The target was a phage gp6-like head-tail connector protein from Bacteroidales, and the binder was a nanobody (VHH). The modelled site comprised two helical stretches of the target and the loop following each.

Target sequence: MELPISLELAKAHLRVGDSSHDDELIAAKLEMAFGVAEDATNRTLRTMSVDELPPAVCAAILLILGTLYDNESDNVVGRSVSELSLTAEKLLLPWRITPYGDV

Starting nanobody sequence: QVQLVESGGGLVQPGGSLRLSCAASGFTFSDSYMTWVRQAPGKGPEWIATISTLGITRYADSTKGRFTISRDNAKNTLYLQMTSLKPEDTALYYCAREDYSLYENRVKIYRGPGTQVTVSS

Predicted structure:
Amino acid sequence: MELPISLELAKAHLRVGDSSHDDELIAAKLEMAFGVAEDATNRTLRTMSVDELPPAVCAAILLILGTLYDNESDNVVGRSVSELSLTAEKLLLPWRITPYGDV
Amino acid sequence: QVQLVESGGGLVQPGGSLRLSCAASGFTFSDSYMTWVRQAPGKGPEWIATISTLGITRYADSTKGRFTISRDNAKNTLYLQMTSLKPEDTALYYCAREDYSLYENRVKIYRGPGTQVTVSS
């Protein structure tokens, strides 16, 4: 399963450099971040091509990844985790499918 | 078993206010996006508002500025505060949970029986 966000982009966002120490963890957290975004948008996002994934949705997935990675790697948070989660939800909500039609 | 039960509807004069409630059970309410939908007689369902797990809200243009969606995760309850009600707001109002299933690649919708709001002079 190839995600429309590469492991390399995920690692760049997390600023882990050339290290492969956390590759398996980051890949797993990226899958989780896609799941969160799919629930928020009612869309299957993981099977989109890179070109199909809206930039705002990509940004939100990376923000979610950052929160998941920081919480697992460091128990100290200098900023509120809910603020990062709120930003991600604000980016995702306009892309949520409403099954009742647009108004 | 997912259950949603709406209450608080009734007859109200134009310009009036009502507060609808939706009691939820059978799922983790705090992890769910929740939605209000209404359906007038002879019309299709109309999305009104959605609230995220962290309280981010989105409203349909027809109700923006007049209706406020909120949630109390401790009580597993969703609310819709309605003000400046108009006769065209007359409808059966439902709360809904939309459950995206990656396995089934579709959205499952769980809704209650609804509560009637009638705005009449």

All structures and effects reported here were computed, not measured. Residues were numbered sequentially along each chain, without an antibody numbering scheme.

In the starting design, which served as the first baseline, CDR2 lay along the target helix from S85 to P94, CDR3 covered target N42 to R46, and framework residues met target T98 and Y100. The binder had a Y100 of its own, in CDR3.

Substituting I to Y at position 56, in CDR2, lowered computed binding. The isoleucine had rested against target L86, K90 and L93, whereas the variant could not be placed reliably. An aromatic ring may have been too bulky for this patch of helix.

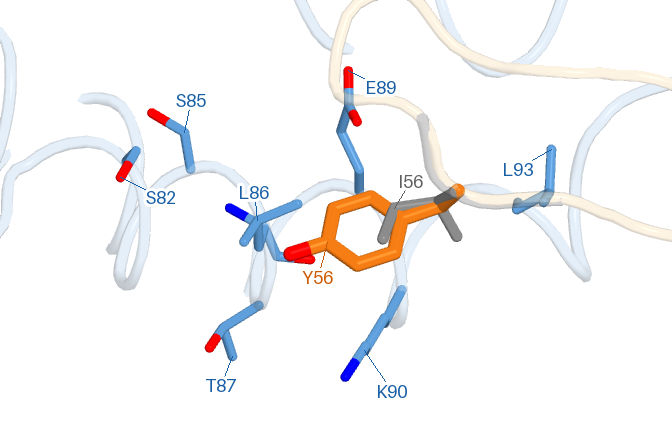
I to Y at position 56, overlaid on the baseline pose near target L86, K90 and L93, with the old side chain gray, the new one orange and target residues blue. Only one of the repeated predictions is pictured each time, with dashes for its possible hydrogen bonds; the text goes by what most predictions agree on, which may be fewer bonds.

The variant with E to P at position 98, in CDR3, was expected to be a weaker binder. The glutamate had formed a salt bridge with target R96 and a hydrogen bond to target N42. No dependable pose emerged, but a proline side chain could supply neither bond and may also have constrained the loop.

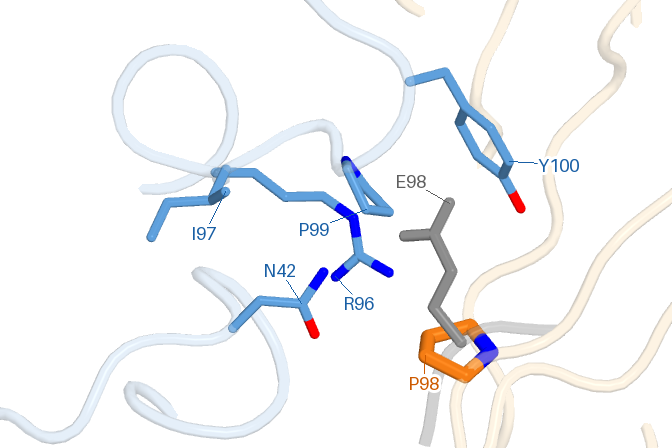
E to P at position 98, overlaid on the baseline pose near target N42, R96 and P99.

Combining L to N at position 54, in CDR2, with Y to W at position 100 sent computed binding down. Binder L54 had contacted target S85, L86 and E89, while binder Y100 had lain against target E38, N42 and R43 and hydrogen-bonded to T44. The pair removed both a nonpolar side chain and a hydroxyl, but the pose was uncertain and their effects could not be separated.

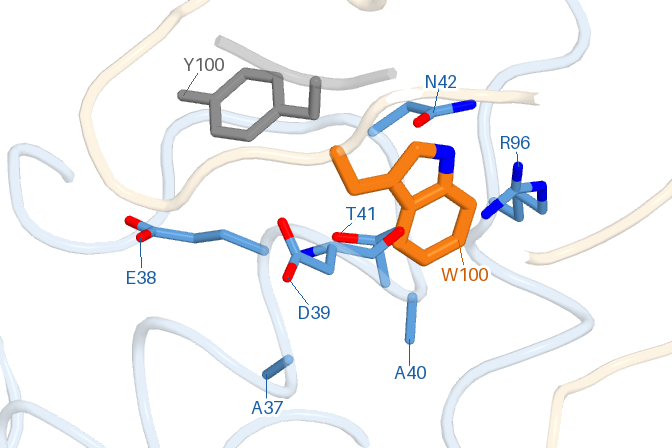
Y to W at position 100, overlaid on the baseline pose near target E38, D39 and N42.

With V to S at position 107, in CDR3, computed binding fell. The valine had leaned on target N42. The variant's placement was unresolved, though a smaller, polar serine would plausibly have covered that surface less well.

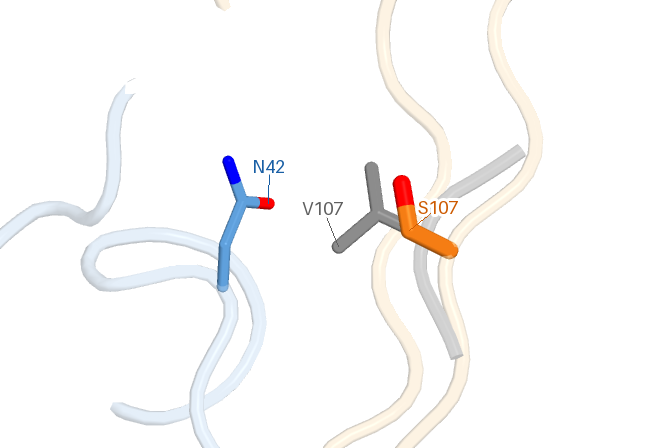
V to S at position 107, overlaid on the baseline pose beside target N42.

Substituting T to K at position 53, in CDR2, raised computed binding sharply, and this variant became the baseline. The threonine had hydrogen-bonded to target E89, which the lysine only grazed. A positive charge may have suited the site's acidic residues, but these contacts did not explain so large a gain.

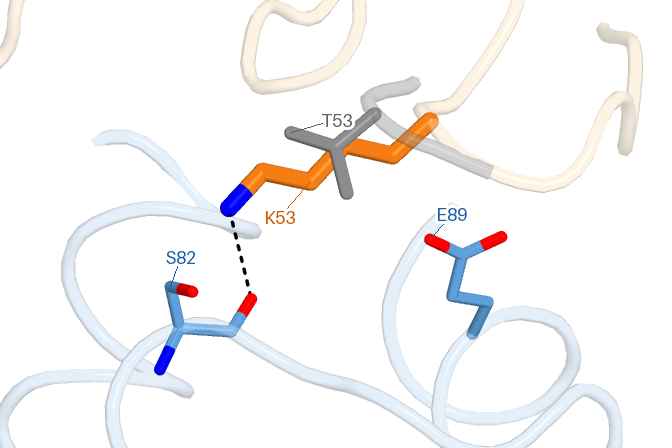
T to K at position 53, with target S82 and E89.

A change of L to Y at position 54 was expected to give a much weaker binder. The leucine had fitted against target S85, L86 and E89, with its backbone hydrogen-bonded to E89. No reliable complex was obtained, possibly because the larger ring could not sit as close to the helix.

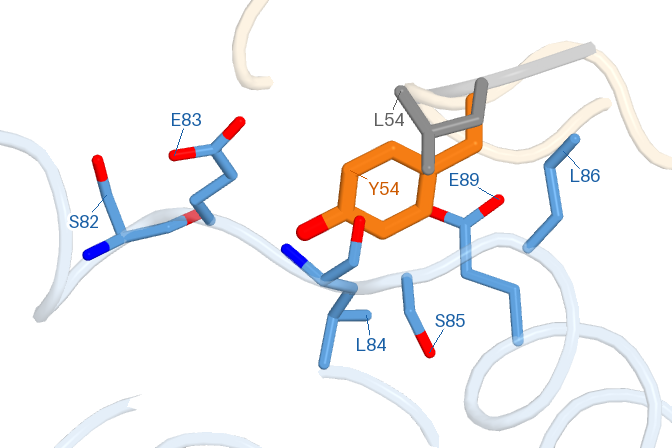
L to Y at position 54, overlaid on the baseline pose near target S85, L86 and E89.

When L to D at position 54 was paired with G to D at position 55, computed binding dropped steeply. The leucine had covered part of the target helix and the glycine had just reached target E89, while the variant had no settled pose. Two carboxylates near that glutamate could have been repelled, although neither substitution was tested alone.

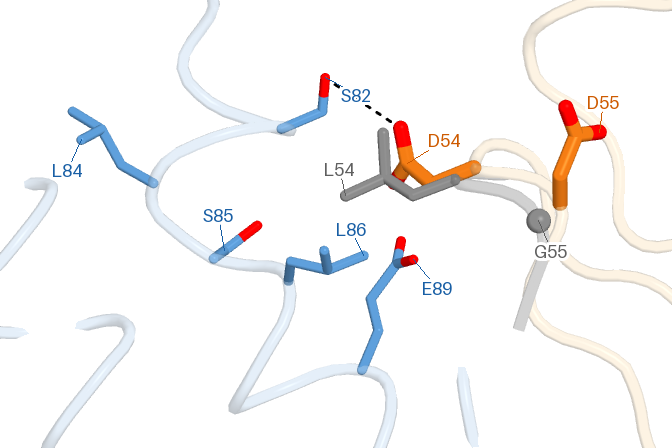
L to D at position 54 and G to D at position 55, with target S85, L86 and E89.

Together, Y to I at position 33, in CDR1, and E to Q at position 98 greatly reduced computed binding. Binder Y33 had spanned target A40, L93 and R96, and binder E98 had paired with the same arginine. The variant could not be positioned with confidence. Losing the ring, the negative charge or both around target R96 may have been responsible.

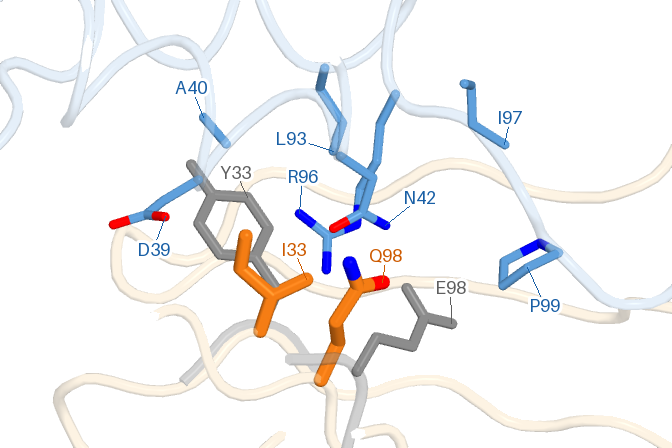
Y to I at position 33 and E to Q at position 98, overlaid on the baseline pose near target A40, N42, L93 and R96.

The variant carrying R to H at position 58, in CDR2, and Y to Q at position 100 was expected to be a far weaker binder. The arginine had lain across target L93 and P94 and hydrogen-bonded to the backbone of R96, while the tyrosine had bonded to target T44. The shorter replacements may not have reached these partners, but the pose was unreliable and neither could be singled out.

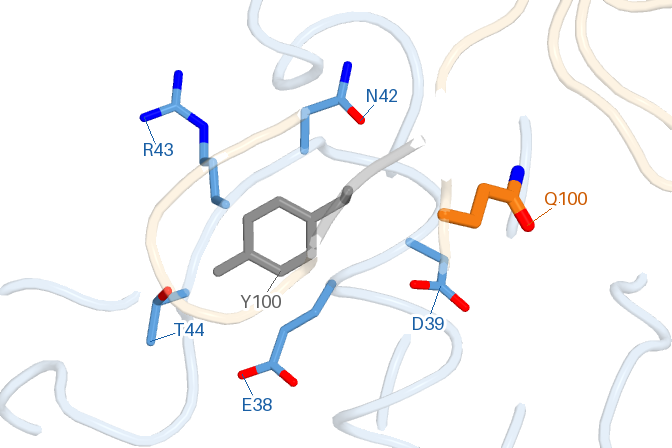
Y to Q at position 100, overlaid on the baseline pose near target E38, N42, R43 and T44.

After I to V at position 56, computed binding went up, and the substitution was carried forward. Valine kept the isoleucine's contacts with target L86, K90 and L93 and added one with E89. Taken with the tyrosine result, this suggested that a compact nonpolar side chain let CDR2 settle more comfortably against the helix.

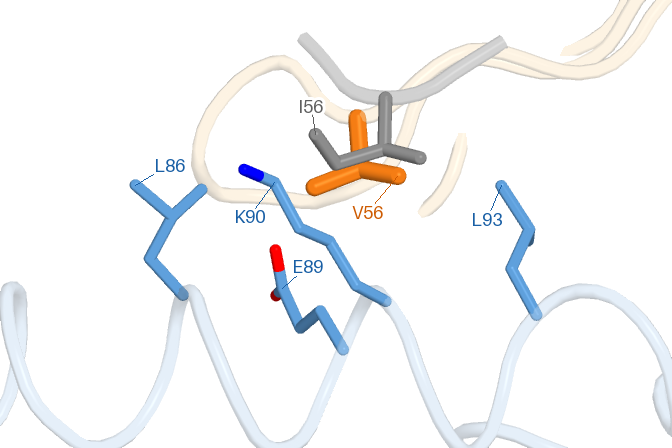
I to V at position 56, with target L86, E89, K90 and L93.

Substituting Y to K at position 100 caused a large fall in computed binding. The tyrosine had contacted target E38, N42 and R43 and hydrogen-bonded to both the backbone and side chain of T44, whereas the lysine merely brushed target D39. Other contacts shifted too, with binder W47 trading target Y100 for P99. A flexible, charged chain was apparently a poor replacement for a flat ring tipped with a hydroxyl.

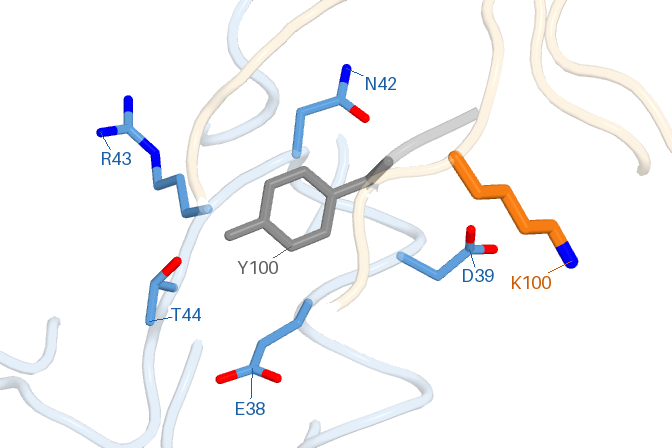
Y to K at position 100, with target E38, D39, N42, R43 and T44.

With L to E at position 54, the nanobody was expected to be a much weaker binder. The backbone hydrogen bond and packing with target E89 survived, but contacts with target S82, S85 and L86 disappeared. The glutamate probably gave up nonpolar coverage of the helix while bringing like charges together.

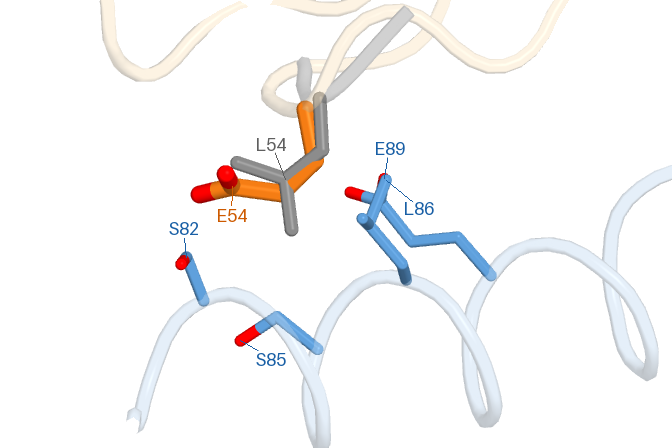
L to E at position 54, with target S82, S85, L86 and E89.

Changing Y to L at position 100 lowered computed binding. Leucine still touched target N42 and R43, and its backbone hydrogen-bonded to N42, but the contact with target E38 and both bonds to T44 were gone. Nonpolar bulk seemed to replace only part of what the tyrosine had provided.

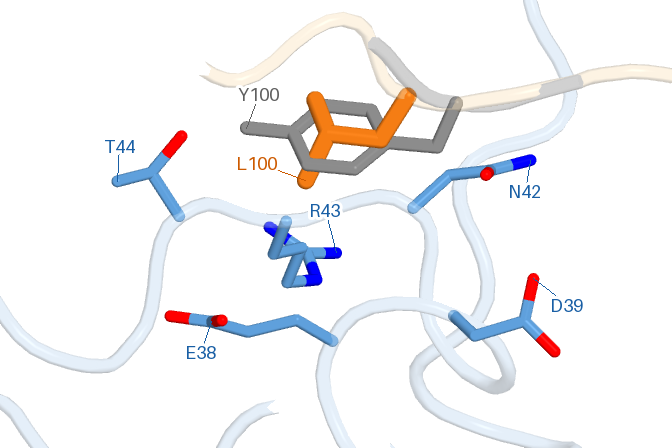
Y to L at position 100, with target E38, N42, R43 and T44.

The combination of S to A at position 52, in CDR2, and D to R at position 99, in CDR3, was expected to give a stronger binder, and both substitutions entered the baseline. Alanine lost the serine's hydrogen bond to target E89 but stayed against that residue and also reached target L93, while binder Y33 shifted from target L93 to D39. Position 99 made no persistent target contact before or after. The gain could have come from nonpolar packing at 52, an indirect effect of charge or loop shape at 99, or both.

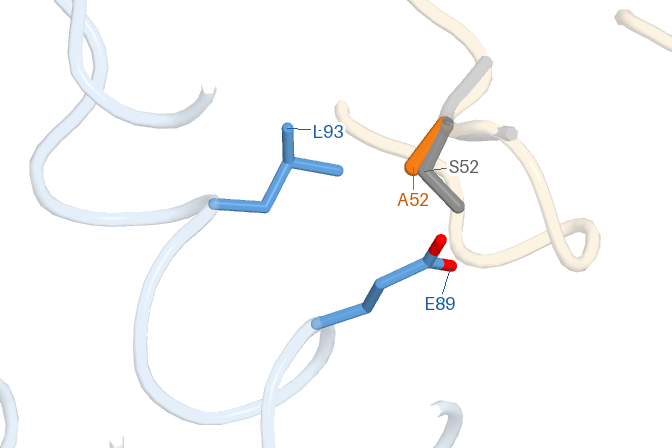
S to A at position 52, with target E89 and L93.

Pairing V to L at position 56 with L to G at position 102, in CDR3, brought computed binding down. At 56, leucine touched target L86 in place of L93. At 102, glycine gave up contacts with target T44 and R46, and binder N105 also lost its hydrogen bond to T44. A looser hold on that target loop was a plausible cause, as was the added bulk at 56.

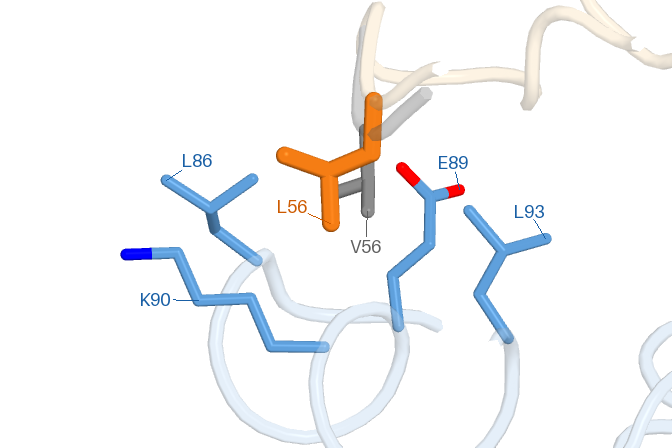
V to L at position 56, with target L86, E89, K90 and L93.

Made on the baseline containing A52 and R99, Y to K at position 100 reduced computed binding. This time the lysine lay against target N42 and hydrogen-bonded to the backbone of R43, but it did not reproduce the tyrosine's contacts with target E38 and T44. Binder T35 and W47 also lost touch with target Y100, suggesting that the disturbance spread beyond CDR3.

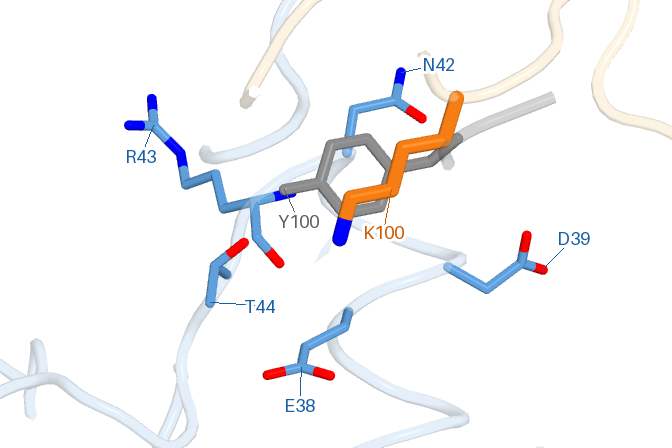
Y to K at position 100, with target E38, N42, R43 and T44.

A substitution of V to D at position 56 was expected to yield a far weaker binder. The valine had nestled among target E89, K90 and L93, and the variant gave no trustworthy pose. Although similar in size, aspartate would have put a charge against the target's leucine and close to its glutamate, which probably outweighed any attraction to the lysine.

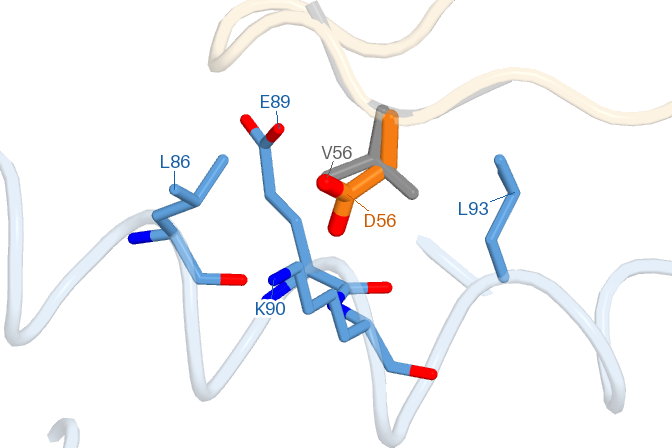
V to D at position 56, overlaid on the baseline pose near target E89, K90 and L93.

Substituting Y to F at position 33 left computed binding essentially unchanged, and the baseline kept its tyrosine. Phenylalanine retained target A40 and R96 and exchanged D39 for L84 and L93. Elsewhere, a salt bridge between binder K53 and target D39 was lost, while binder E98 regained a hydrogen bond to target N42. The hydroxyl appeared dispensable, perhaps because these changes offset one another.

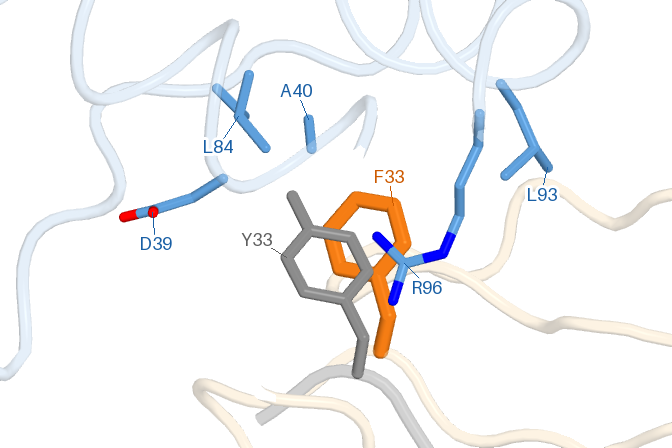
Y to F at position 33, with target D39, A40, L84, L93 and R96.

The best design overall carried S to A at position 52, T to K at position 53, I to V at position 56 and D to R at position 99. It was expected to be a much stronger binder than the starting design, and its interface was predicted with confidence.

Final nanobody sequence: QVQLVESGGGLVQPGGSLRLSCAASGFTFSDSYMTWVRQAPGKGPEWIATIAKLGVTRYADSTKGRFTISRDNAKNTLYLQMTSLKPEDTALYYCARERYSLYENRVKIYRGPGTQVTVSS

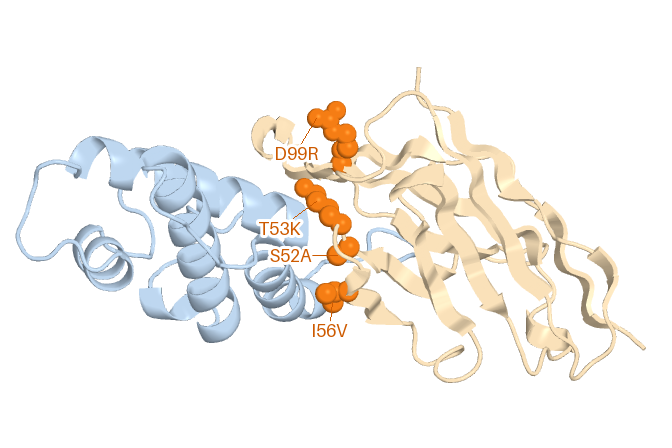
The whole final complex, with the target pale blue, the binder pale orange and the side chains that differ from the start as orange spheres.

Along the target helix from S85 to P94, the predictions favored aliphatic side chains in CDR2: leucine at binder position 54 and a compact valine at 56. They also favored lysine at 53, which formed a salt bridge with target D39 in the final model. Alanine at 52 and arginine at 99 were supported only as a pair. Around target R96, the preferred binder residues were glutamate at 98 and an aromatic ring at 33, with or without a hydroxyl. At the target loop from N42 to R46, the predictions favored tyrosine at binder position 100, which combined ring packing with hydrogen bonds to target T44, and valine over serine at 107. Binder R58, L102 and N105 added contacts whose separate worth was untested, as did T35, V37, W47 and I109 around the target's Y100. The changes to avoid, as judged by computed binding, were acidic residues or tyrosine at binder positions 54 and 56, proline at 98, and replacement of the binder's Y100.